Designing an antibody Fv against an Mrr domain protein

A proline flanked by a tyrosine and a phenylalanine marks one loop of our target, a restriction endonuclease type IV Mrr domain-containing protein from a marine sediment metagenome. The binder is an antibody Fv whose starting pose covers this loop and the neighbouring strands and helix ends. All structures and outcomes here come from computed predictions, and none has been confirmed by experiment.

Target sequence: MNANRDKGHRFELKIINELKEQGFNAVSSRSESKSMDDKGVDIISDYPFFIQCKNTIRLPEPYKIFMKMPPDKPPIIIWTKNYKEDLVILRKEKSP

Starting design: VH: EVQLVESGGGLVQPGGSLRLSCAASGFTISYYEIHWVRQAPGKGLEWVGWIIAFVGSTNYADSVKGRFTISADTSKNTAYLQMNSLRAEDTAVYYCARRGNGLLKSGKLSRSRDYWGQGTLVTVSS VL: DIQMTQSPSSLSASVGDRVTITCRASQDIIYFLAWYQQKPGKAPKLLIYSADTLQSGVPSRFSGSGSGTDFTLTISSLQPEDFATYYCQQRLSTRWTFGQGTKVEIK

Predicted starting complex, target first:
Amino acid sequence: MNANRDKGHRFELKIINELKEQGFNAVSSRSESKSMDDKGVDIISDYPFFIQCKNTIRLPEPYKIFMKMPPDKPPIIIWTKNYKEDLVILRKEKSP
Amino acid sequence: EVQLVESGGGLVQPGGSLRLSCAASGFTISYYEIHWVRQAPGKGLEWVGWIIAFVGSTNYADSVKGRFTISADTSKNTAYLQMNSLRAEDTAVYYCARRGNGLLKSGKLSRSRDYWGQGTLVTVSS
Amino acid sequence: DIQMTQSPSSLSASVGDRVTITCRASQDIIYFLAWYQQKPGKAPKLLIYSADTLQSGVPSRFSGSGSGTDFTLTISSLQPEDFATYYCQQRLSTRWTFGQGTKVEIK
């Protein structure tokens, strides 16, 4: 287990705890659904977005990440760099 | 104070149309999931659908898909339920509900609360 | 969709009785279950979320338990104001589904 993997897990847990404090259900996909984890959904939740968590120095690749995720909910990436202010990457609103 | 007020209910003939409004105050509707839930007289709760206005995302129950449309006008802080091709089984009290403390927020927030409107009655009858 | 089945459909009990209502999901919903109370002519009121977490302002005589597919709402000592219909709701799917309801009548 390398330090980058451990850093990513700690950030994921931080987001899970924030969701719980906000009144949402949240668990790690790693513990509850290998299928969702393999599709890049890091958190099983009633939050209305599919979430991938990234704590990385490099900018995430959102087109690649979003392509893997299931279509049932809009996808987001929650990204931080060395625990700086969290940023959210999401698709621009589509016209009806 | 957070409030949701439904309006626009009434009597309508089968096959007709009706638009319900969910006027919100005390919060900005676009950053919340807004649900529509209905209850036929003497019956249980049935989820109708939801909207997340700032991303333009909606979802619907199979029983209403293709007939009902949920929308929002963020300038009026109001969500809408457009009901077309109405059937007798659509007769119900319609509630709108706000879930939680808002989307895409960071850190610890005050304790989560759901808010429901008072409901508006829709009667579909000849 | 995930089906939610409540038992019983109705019950009558005396003030002070322990009341238990059960809810079964058609598939594993982890702990993503809420309980609501609804009084006649009123909107539903959230009692419990995340299967066992009491909503603020809800009396401690209400409790919830369970995980997976089987869940229970318990009222430890029924009070006159607890006359209502109770609904469970799954929150695993964004497509909410409710149990059919349990009407609690006070003798």
């Amino acid at each position: 287990m390398n330090a980058n993997r451990d850093k990513g897990h700690r950030f994921e847990l931080k987001i899970i705890n924030e969701l719980k404090e906000q009144g949402f259900n949240a668990v790690s996909s790693r513990s509850e659904s290998k299928s969702m984890d393999d599709k890049g959904v890091d958190i099983i939740s009633d939050y209305p977005f599919f979430i991938q968590c990234k704590n990385t120095i490099r900018l995430p690749e959102p087109y690649k990440i979003f392509m893997k995720m299931p279509p049932d909910k809009p996808p987001i990436i929650i990204w931080t760099k060395n625990y700086k202010e969290d940023l959210v990457i999401l698709r621009k609103e589509k016209s009806p | 104070e957070v409030q949701l007020v439904e309006s626009g209910g009434g009597l309508v003939q089968p096959g007709g149309s009706l638009r319900l409004s969910c006027a919100a105050s005390g919060f900005t509707i676009s950053y919340y999931e807004i649900h529509w839930v209905r209850q036929a007289p003497g019956k249980g709760l049935e989820w109708v659908g939801w909207i997340i206005a700032f991303v333009g995302s909606t979802n619907y129950a199979d029983s209403v898909k293709g007939r009902f449309t949920i929308s929002a006008d963020t300038s009026k802080n109001t969500a809408y339920l457009q009901m077309n091709s109405l059937r007798a089984e659509d007769t119900a009290v319609y509630y709108c509900a706000r879930r939680g403390n808002g989307l895409l927020k960071s850190g610890k927030l005050s304790r989560s609360r759901d808010y429901w409107g008072q409901g508006t009655l829709v009667t579909v009858s000849s | 969709d995930i089906q939610m089945t409540q038992s019983p459909s109705s019950l009558s009990a005396s003030v002070g009785d322990r009341v238990t209502i059960t809810c079964r999901a058609s598939q594993d919903i982890i702990y993503f279950l809420a309980w609501y109370q609804q009084k006649p002519g009123k909107a539903p009121k959230l009692l419990i979320y995340s299967a066992d977490t009491l909503q603020s302002g809800v009396p401690s005589r209400f409790s919830g338990s369970g995980s997976g597919t089987d869940f229970t709402l318990t009222i430890s000592s029924l009070q006159p104001e607890d006359f209502a219909t109770y609904y469970c709701q799954q929150r695993l799917s964004t497509r909410w589904t409710f149990g059919q309801g349990t009407k609690v009548e006070i003798k």

Binder residues carry H: for the heavy chain or L: for the light chain, and target residues have no prefix. Numbering is sequential along each chain and follows no antibody scheme. Each variant is made from, and compared with, the baseline, the best design so far.

What happens when the starting design takes H:R99K/L:F32E/L:R91I?

Result: Predicted affinity is far lower, and the Fv cannot be placed reliably. In the baseline, H:Arg99 in CDR-H3 forms a salt bridge with Asp46, L:Arg91 in CDR-L3 lies against that aspartate, and L:Phe32 in CDR-L1 covers Asn25, Val27, Ile44 and Ser45. Removing both arginines and putting a carboxylate on a partly hydrophobic patch near Asp46 could each be costly.

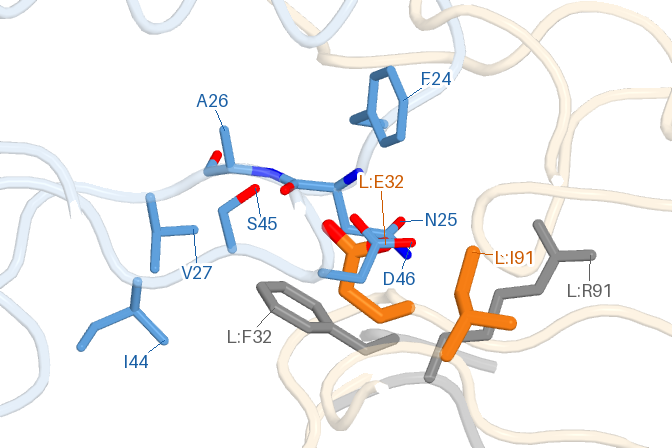
L:F32E and L:R91I on the baseline pose near Val27, Ile44 and Asp46, with old side chains gray, new ones orange and target residues blue. Throughout, dashed lines are the polar contacts of just the one model drawn; some don't hold up in repeat predictions, and the text doesn't count them.

How does H:E33F/H:G102D fare?

Result: It ranks much worse, with no dependable pose. H:Glu33 in CDR-H1 rests against Pro48, while H:Gly102 in CDR-H3 has no lasting contact. A rigid ring may crowd the proline, or the aspartate may disturb the binder's loop.

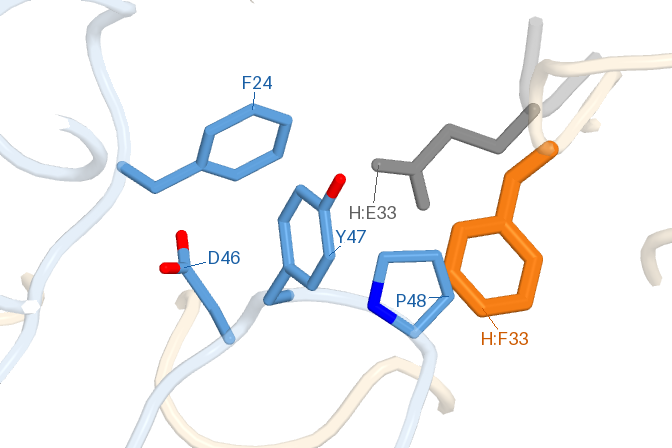
H:E33F on the baseline pose beside Asp46, Tyr47 and Pro48.

What about H:E33G/H:V55T/L:F32L?

Result: Predicted binding is sharply reduced, and the pose is uncertain. Glycine removes the side chain that meets Pro48, threonine makes the CDR-H2 contact with Phe49 more polar, and leucine replaces the flat ring over Val27 and Ile44. Any of these could weaken packing.

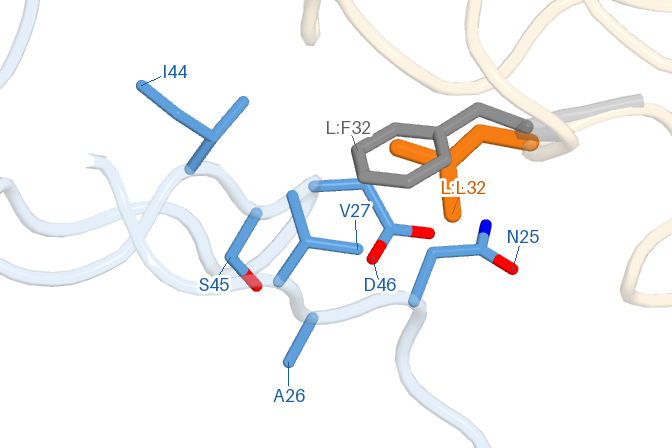
L:F32L on the baseline pose near Asn25, Val27 and Ile44.

What is the effect of H:R99G/H:L103G/L:Y31N?

Result: The variant is predicted to impair binding. H:Gly99 gives up the Asp46 salt bridge, and H:Gly103 only grazes Gln22, where leucine lay along Tyr47, Pro48 and Phe49. H:Leu104 also loses its backbone hydrogen bond to Tyr47. In CDR-L1, L:Asn31 hydrogen bonds to Asn25, replacing a tyrosine that covered Asn25 and Val27 and bonded to the Ala26 backbone. The stripped CDR-H3 is a plausible cause.

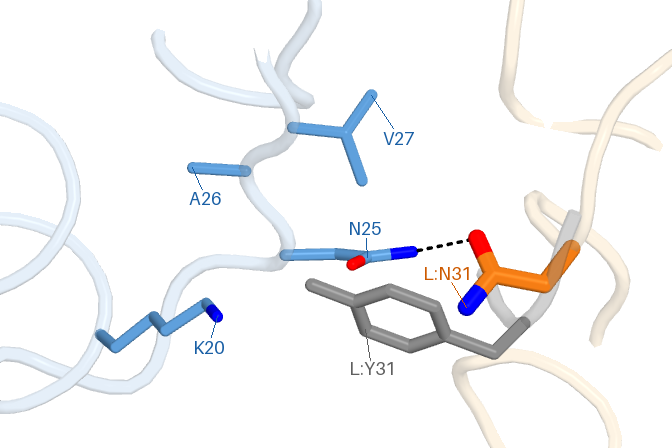
L:Y31N beside Asn25, Ala26 and Val27.

And what of H:N101Q/H:G102I/L:Y31N?

Result: Predicted binding is improved, and this becomes the baseline. Where glycine had no steady partner, H:Ile102 meets Pro48 and Phe49 and hydrogen bonds to Tyr47 through its backbone. H:Leu103 leaves Tyr47 and Pro48, and H:Leu104 reaches Leu19. H:Gln101, like the asparagine before it, makes only light contact, while L:Asn31 bonds to Asn25 through both backbone and side chain. A branched hydrophobic residue suits the proline and aromatic ring, though its share is not isolated. Since L:Y31N appears in both a loss and a gain, the accompanying mutations evidently matter.

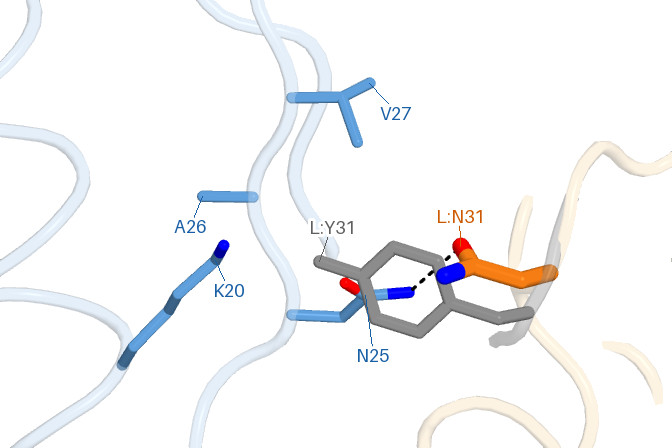
L:Y31N with target residues Lys20, Asn25, Ala26 and Val27.

What does H:L109P/L:F32V do to this baseline?

Result: Predicted affinity is lower. L:Val32 keeps Asn25 and Asp46 but no longer reaches Val27, Ile44 or Ser45, all of which phenylalanine covered. H:Pro109 in CDR-H3 skims Glu21 just as leucine did. The smaller footprint at L:32 looks the likelier cause.

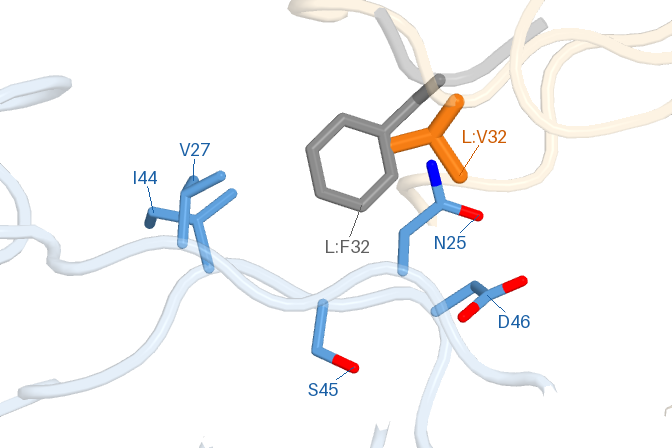
L:F32V near Val27, Ile44, Ser45 and Asp46.

How does H:A53I/L:F32Y compare?

Result: It ranks far worse, and no trustworthy complex emerges. Tyrosine keeps the ring but adds a hydroxyl, which may lack room or a partner near Val27 and Ile44. H:Ala53 only brushes Glu93, but isoleucine there could crowd CDR-H2, so the hydroxyl cannot be blamed alone.

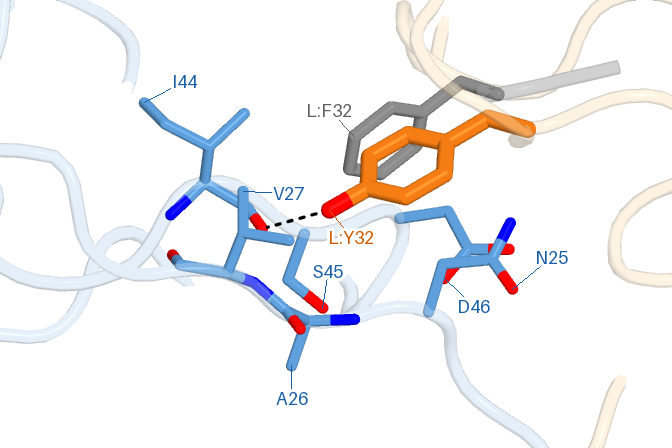
L:F32Y near Asn25, Val27 and Ile44.

What follows from L:F32Q/L:S50K?

Result: The pair is predicted to impair binding severely, leaving the pose unresolved. Both original residues lie against Asn25. Glutamine offers a flexible polar chain in place of a broad ring, and lysine may be too long for the space that serine fills in CDR-L2.

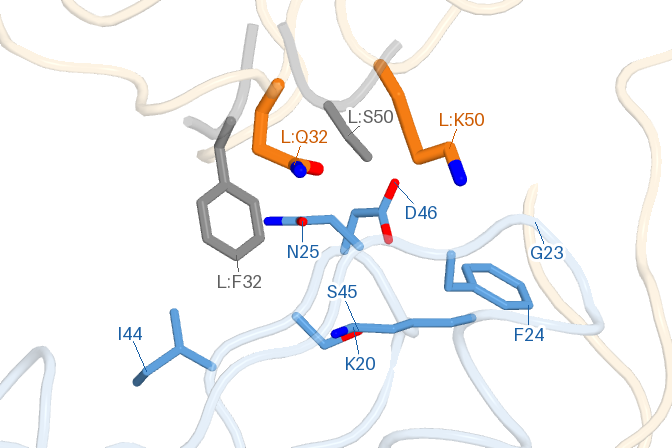
L:F32Q and L:S50K around Gly23, Asn25 and Ile44.

Where does H:G100L/L:F32S/L:R91H/L:L92V land?

Result: Predicted affinity is much lower, with no reliable docking. Serine is too small to cover the phenylalanine's patch, and the shorter, mostly neutral histidine is unlikely to keep the salt bridge that L:Arg91 makes with Asp46 in this baseline. H:Gly100 and L:Leu92 only graze Phe24 and Ile44, respectively, so contacts say little about their replacements.

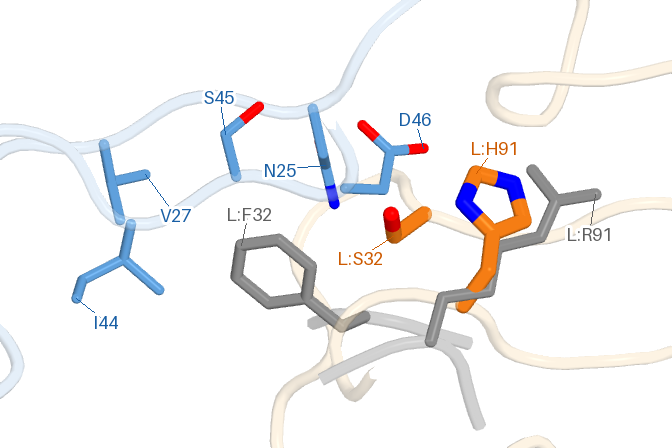
L:F32S and L:R91H near Ile44, Ser45 and Asp46.

What happens with L:F32N/L:T94R?

Result: Predicted binding is greatly reduced, and the placement is again doubtful. Asparagine puts a small amide where the ring met Val27 and Ile44. L:Thr94 in CDR-L3 rests against Lys73, so arginine there may bring like charges together.

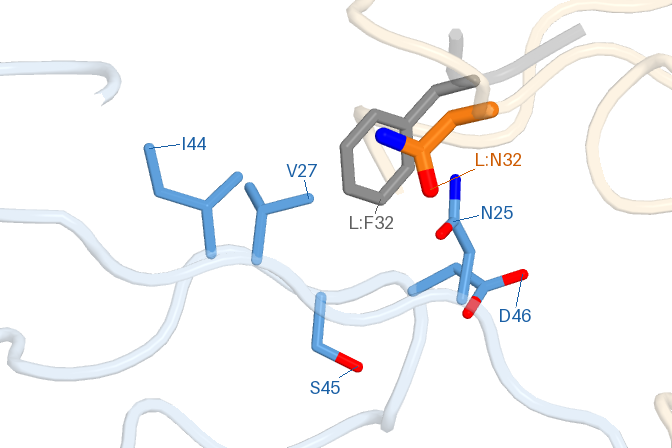
L:F32N on the baseline pose near Asn25, Val27 and Ile44.

What comes of H:E33R/H:S112N?

Result: The variant ranks much worse and has no settled pose. Arginine reverses the charge and adds length beside Pro48. H:Ser112 in CDR-H3 shares a backbone hydrogen bond with Gln22, which asparagine could keep in principle, so the evidence leans loosely toward H:33.

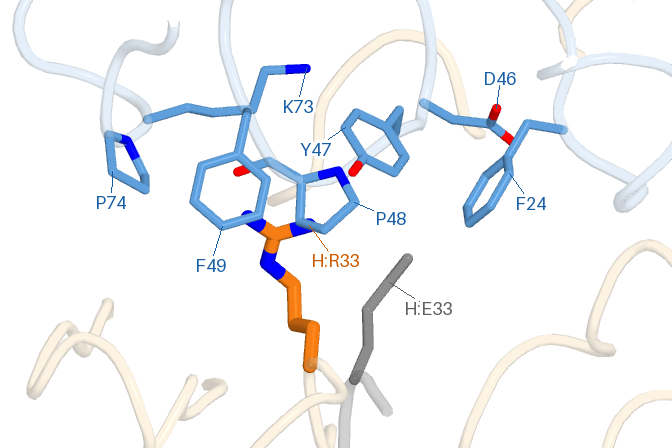
H:E33R on the baseline pose near Asp46, Pro48 and Lys73.

How does H:V55F/H:Q101W/H:L103I perform?

Result: Predicted binding is reduced. H:Phe55 extends valine's Phe49 contact to Pro74, Leu90 and Arg91, and H:Trp101 settles against Gln22 and Phe24, which glutamine only brushed. However, H:Ile103 loses leucine's backbone hydrogen bond to Gln22, and H:Leu104 leaves Tyr47. The extra bulk may displace CDR-H3, a reminder that more contact need not mean a better fit.

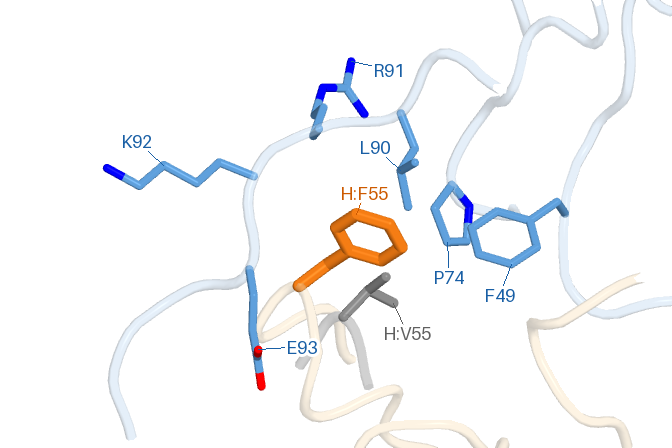
H:V55F among Phe49, Pro74, Leu90 and Arg91.

What does H:I52L/H:G100N bring?

Result: Predicted affinity is higher, and both mutations enter the baseline. H:Leu52 in CDR-H2 keeps isoleucine's contact with Pro48 and adds Phe49. H:Asn100 lies against Gly23 and Phe24 and hydrogen bonds to the Gly23 backbone, where glycine merely skimmed Phe24. H:Ile102 also gains side-chain contact with Tyr47, though a few CDR-L1 contacts lapse. Fuller hydrophobic packing and an amide that finds exposed backbone are both plausible contributors.

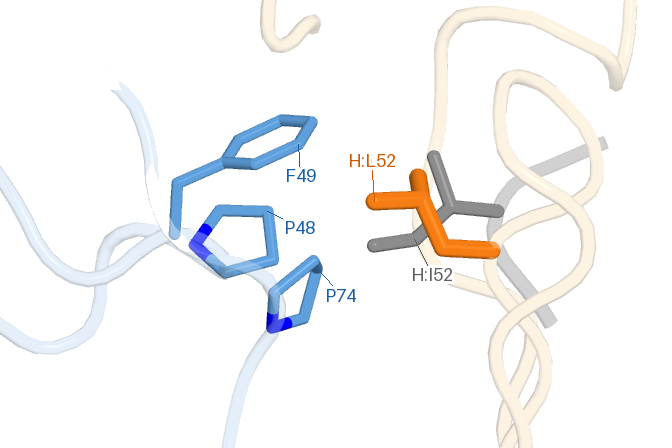
H:I52L beside Pro48, Phe49 and Pro74.

What about H:L109P/L:T94S?

Result: Predicted binding is essentially unchanged, so the baseline stays. Proline grazes Glu21 as leucine did, and serine keeps threonine's contact with Lys73. The apparent tolerance of proline supports reading the earlier H:L109P/L:F32V loss as the work of valine, although the baseline differed.

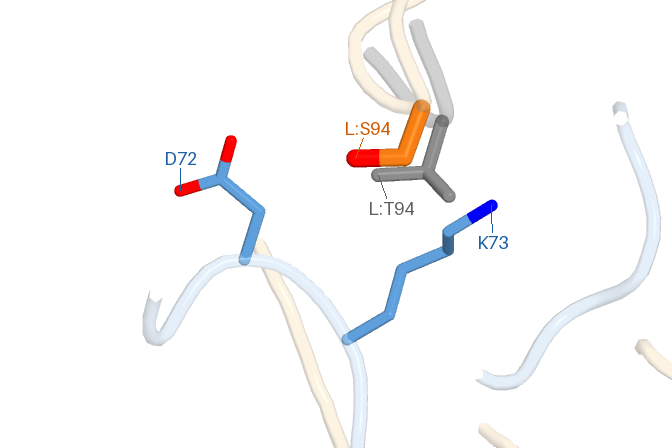
L:T94S beside Asp72 and Lys73.

What is the effect of H:R99V/L:I30V/L:N31Q/L:S50N?

Result: It is predicted to impair binding greatly. H:Val99 loses the Asp46 salt bridge, L:Val30 draws back from Glu32, and L:Gln31 loses the hydrogen bond to Asn25, which L:Asn50 still touches as serine did. H:Asn100 shifts from Gly23 to Asp46, and H:Leu52 leaves Pro48. Losing polar anchors may let the interface slide.

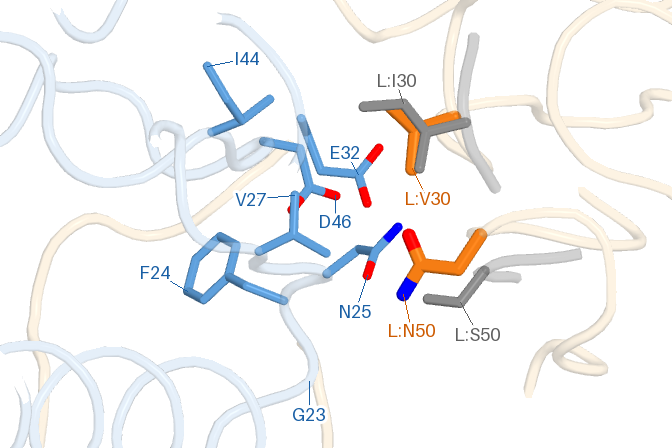
L:S50N and L:I30V near Asn25, Val27 and Glu32.

How does H:E33D/H:F54L/H:L109P/L:T94S fare?

Result: It ranks better and becomes the baseline. H:Asp33 keeps the Pro48 contact with a shorter acidic side chain. H:Leu54 in CDR-H2 brushes only Glu93, where phenylalanine also skimmed Phe49 and Leu90. H:Pro109 and L:Ser94 keep their predecessors' contacts, while H:Trp50 gains Pro74 and L:Phe32 regains Val27. Because H:L109P/L:T94S alone was about neutral, the gain probably involves H:E33D, H:F54L or both. Smaller side chains may let the heavy chain seat better, but the contacts do not settle this.

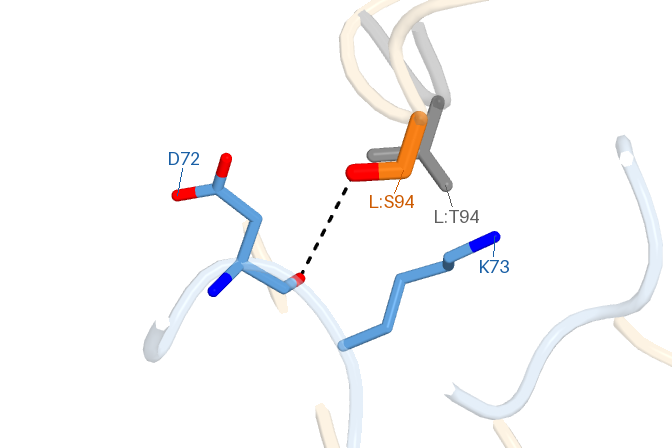
L:T94S with target residues Asp72 and Lys73.

This last variant is the best overall. It carries H:E33D/H:I52L/H:F54L/H:G100N/H:N101Q/H:G102I/H:L109P/L:Y31N/L:T94S, ranks far better than the start and has a confidently predicted interface.

Final design: VH: EVQLVESGGGLVQPGGSLRLSCAASGFTISYYDIHWVRQAPGKGLEWVGWILALVGSTNYADSVKGRFTISADTSKNTAYLQMNSLRAEDTAVYYCARRNQILLKSGKPSRSRDYWGQGTLVTVSS VL: DIQMTQSPSSLSASVGDRVTITCRASQDIINFLAWYQQKPGKAPKLLIYSADTLQSGVPSRFSGSGSGTDFTLTISSLQPEDFATYYCQQRLSSRWTFGQGTKVEIK

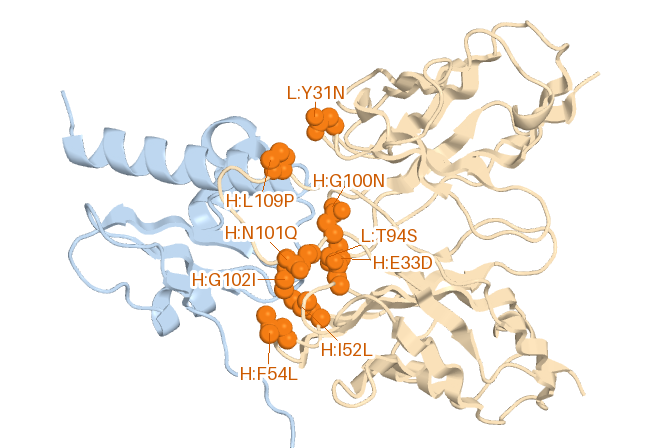
The final complex, with the target pale blue, the binder pale orange and side chains that differ from the start as orange spheres.

So what does this target want? The predictions favor aliphatic side chains against its Tyr47, Pro48 and Phe49 loop, supplied by H:Ile102, H:Leu52 and H:Val55, with H:Leu104 reaching from Tyr47 to Leu19. They favor arginine at H:99 for Asp46, and phenylalanine at L:32 across Asn25, Val27, Ile44 and Ser45. Every variant that replaced either ranked worse, though always with other mutations present. Short amides suit the polar edge, with H:Asn100 bonding to the Gly23 backbone and L:Asn31 to Asn25, while the CDR-H3 backbone bonds to Glu21, Gln22 and Tyr47.

The predictions also favor keeping an acid at H:33, L:Arg91 near Asp46, and small residues at L:50 and L:94, while H:109 tolerates proline. On this evidence, avoid positive charge facing Lys73, bulky aromatics added at H:55 and H:101 together, and any substitute for the ring of L:Phe32, even tyrosine.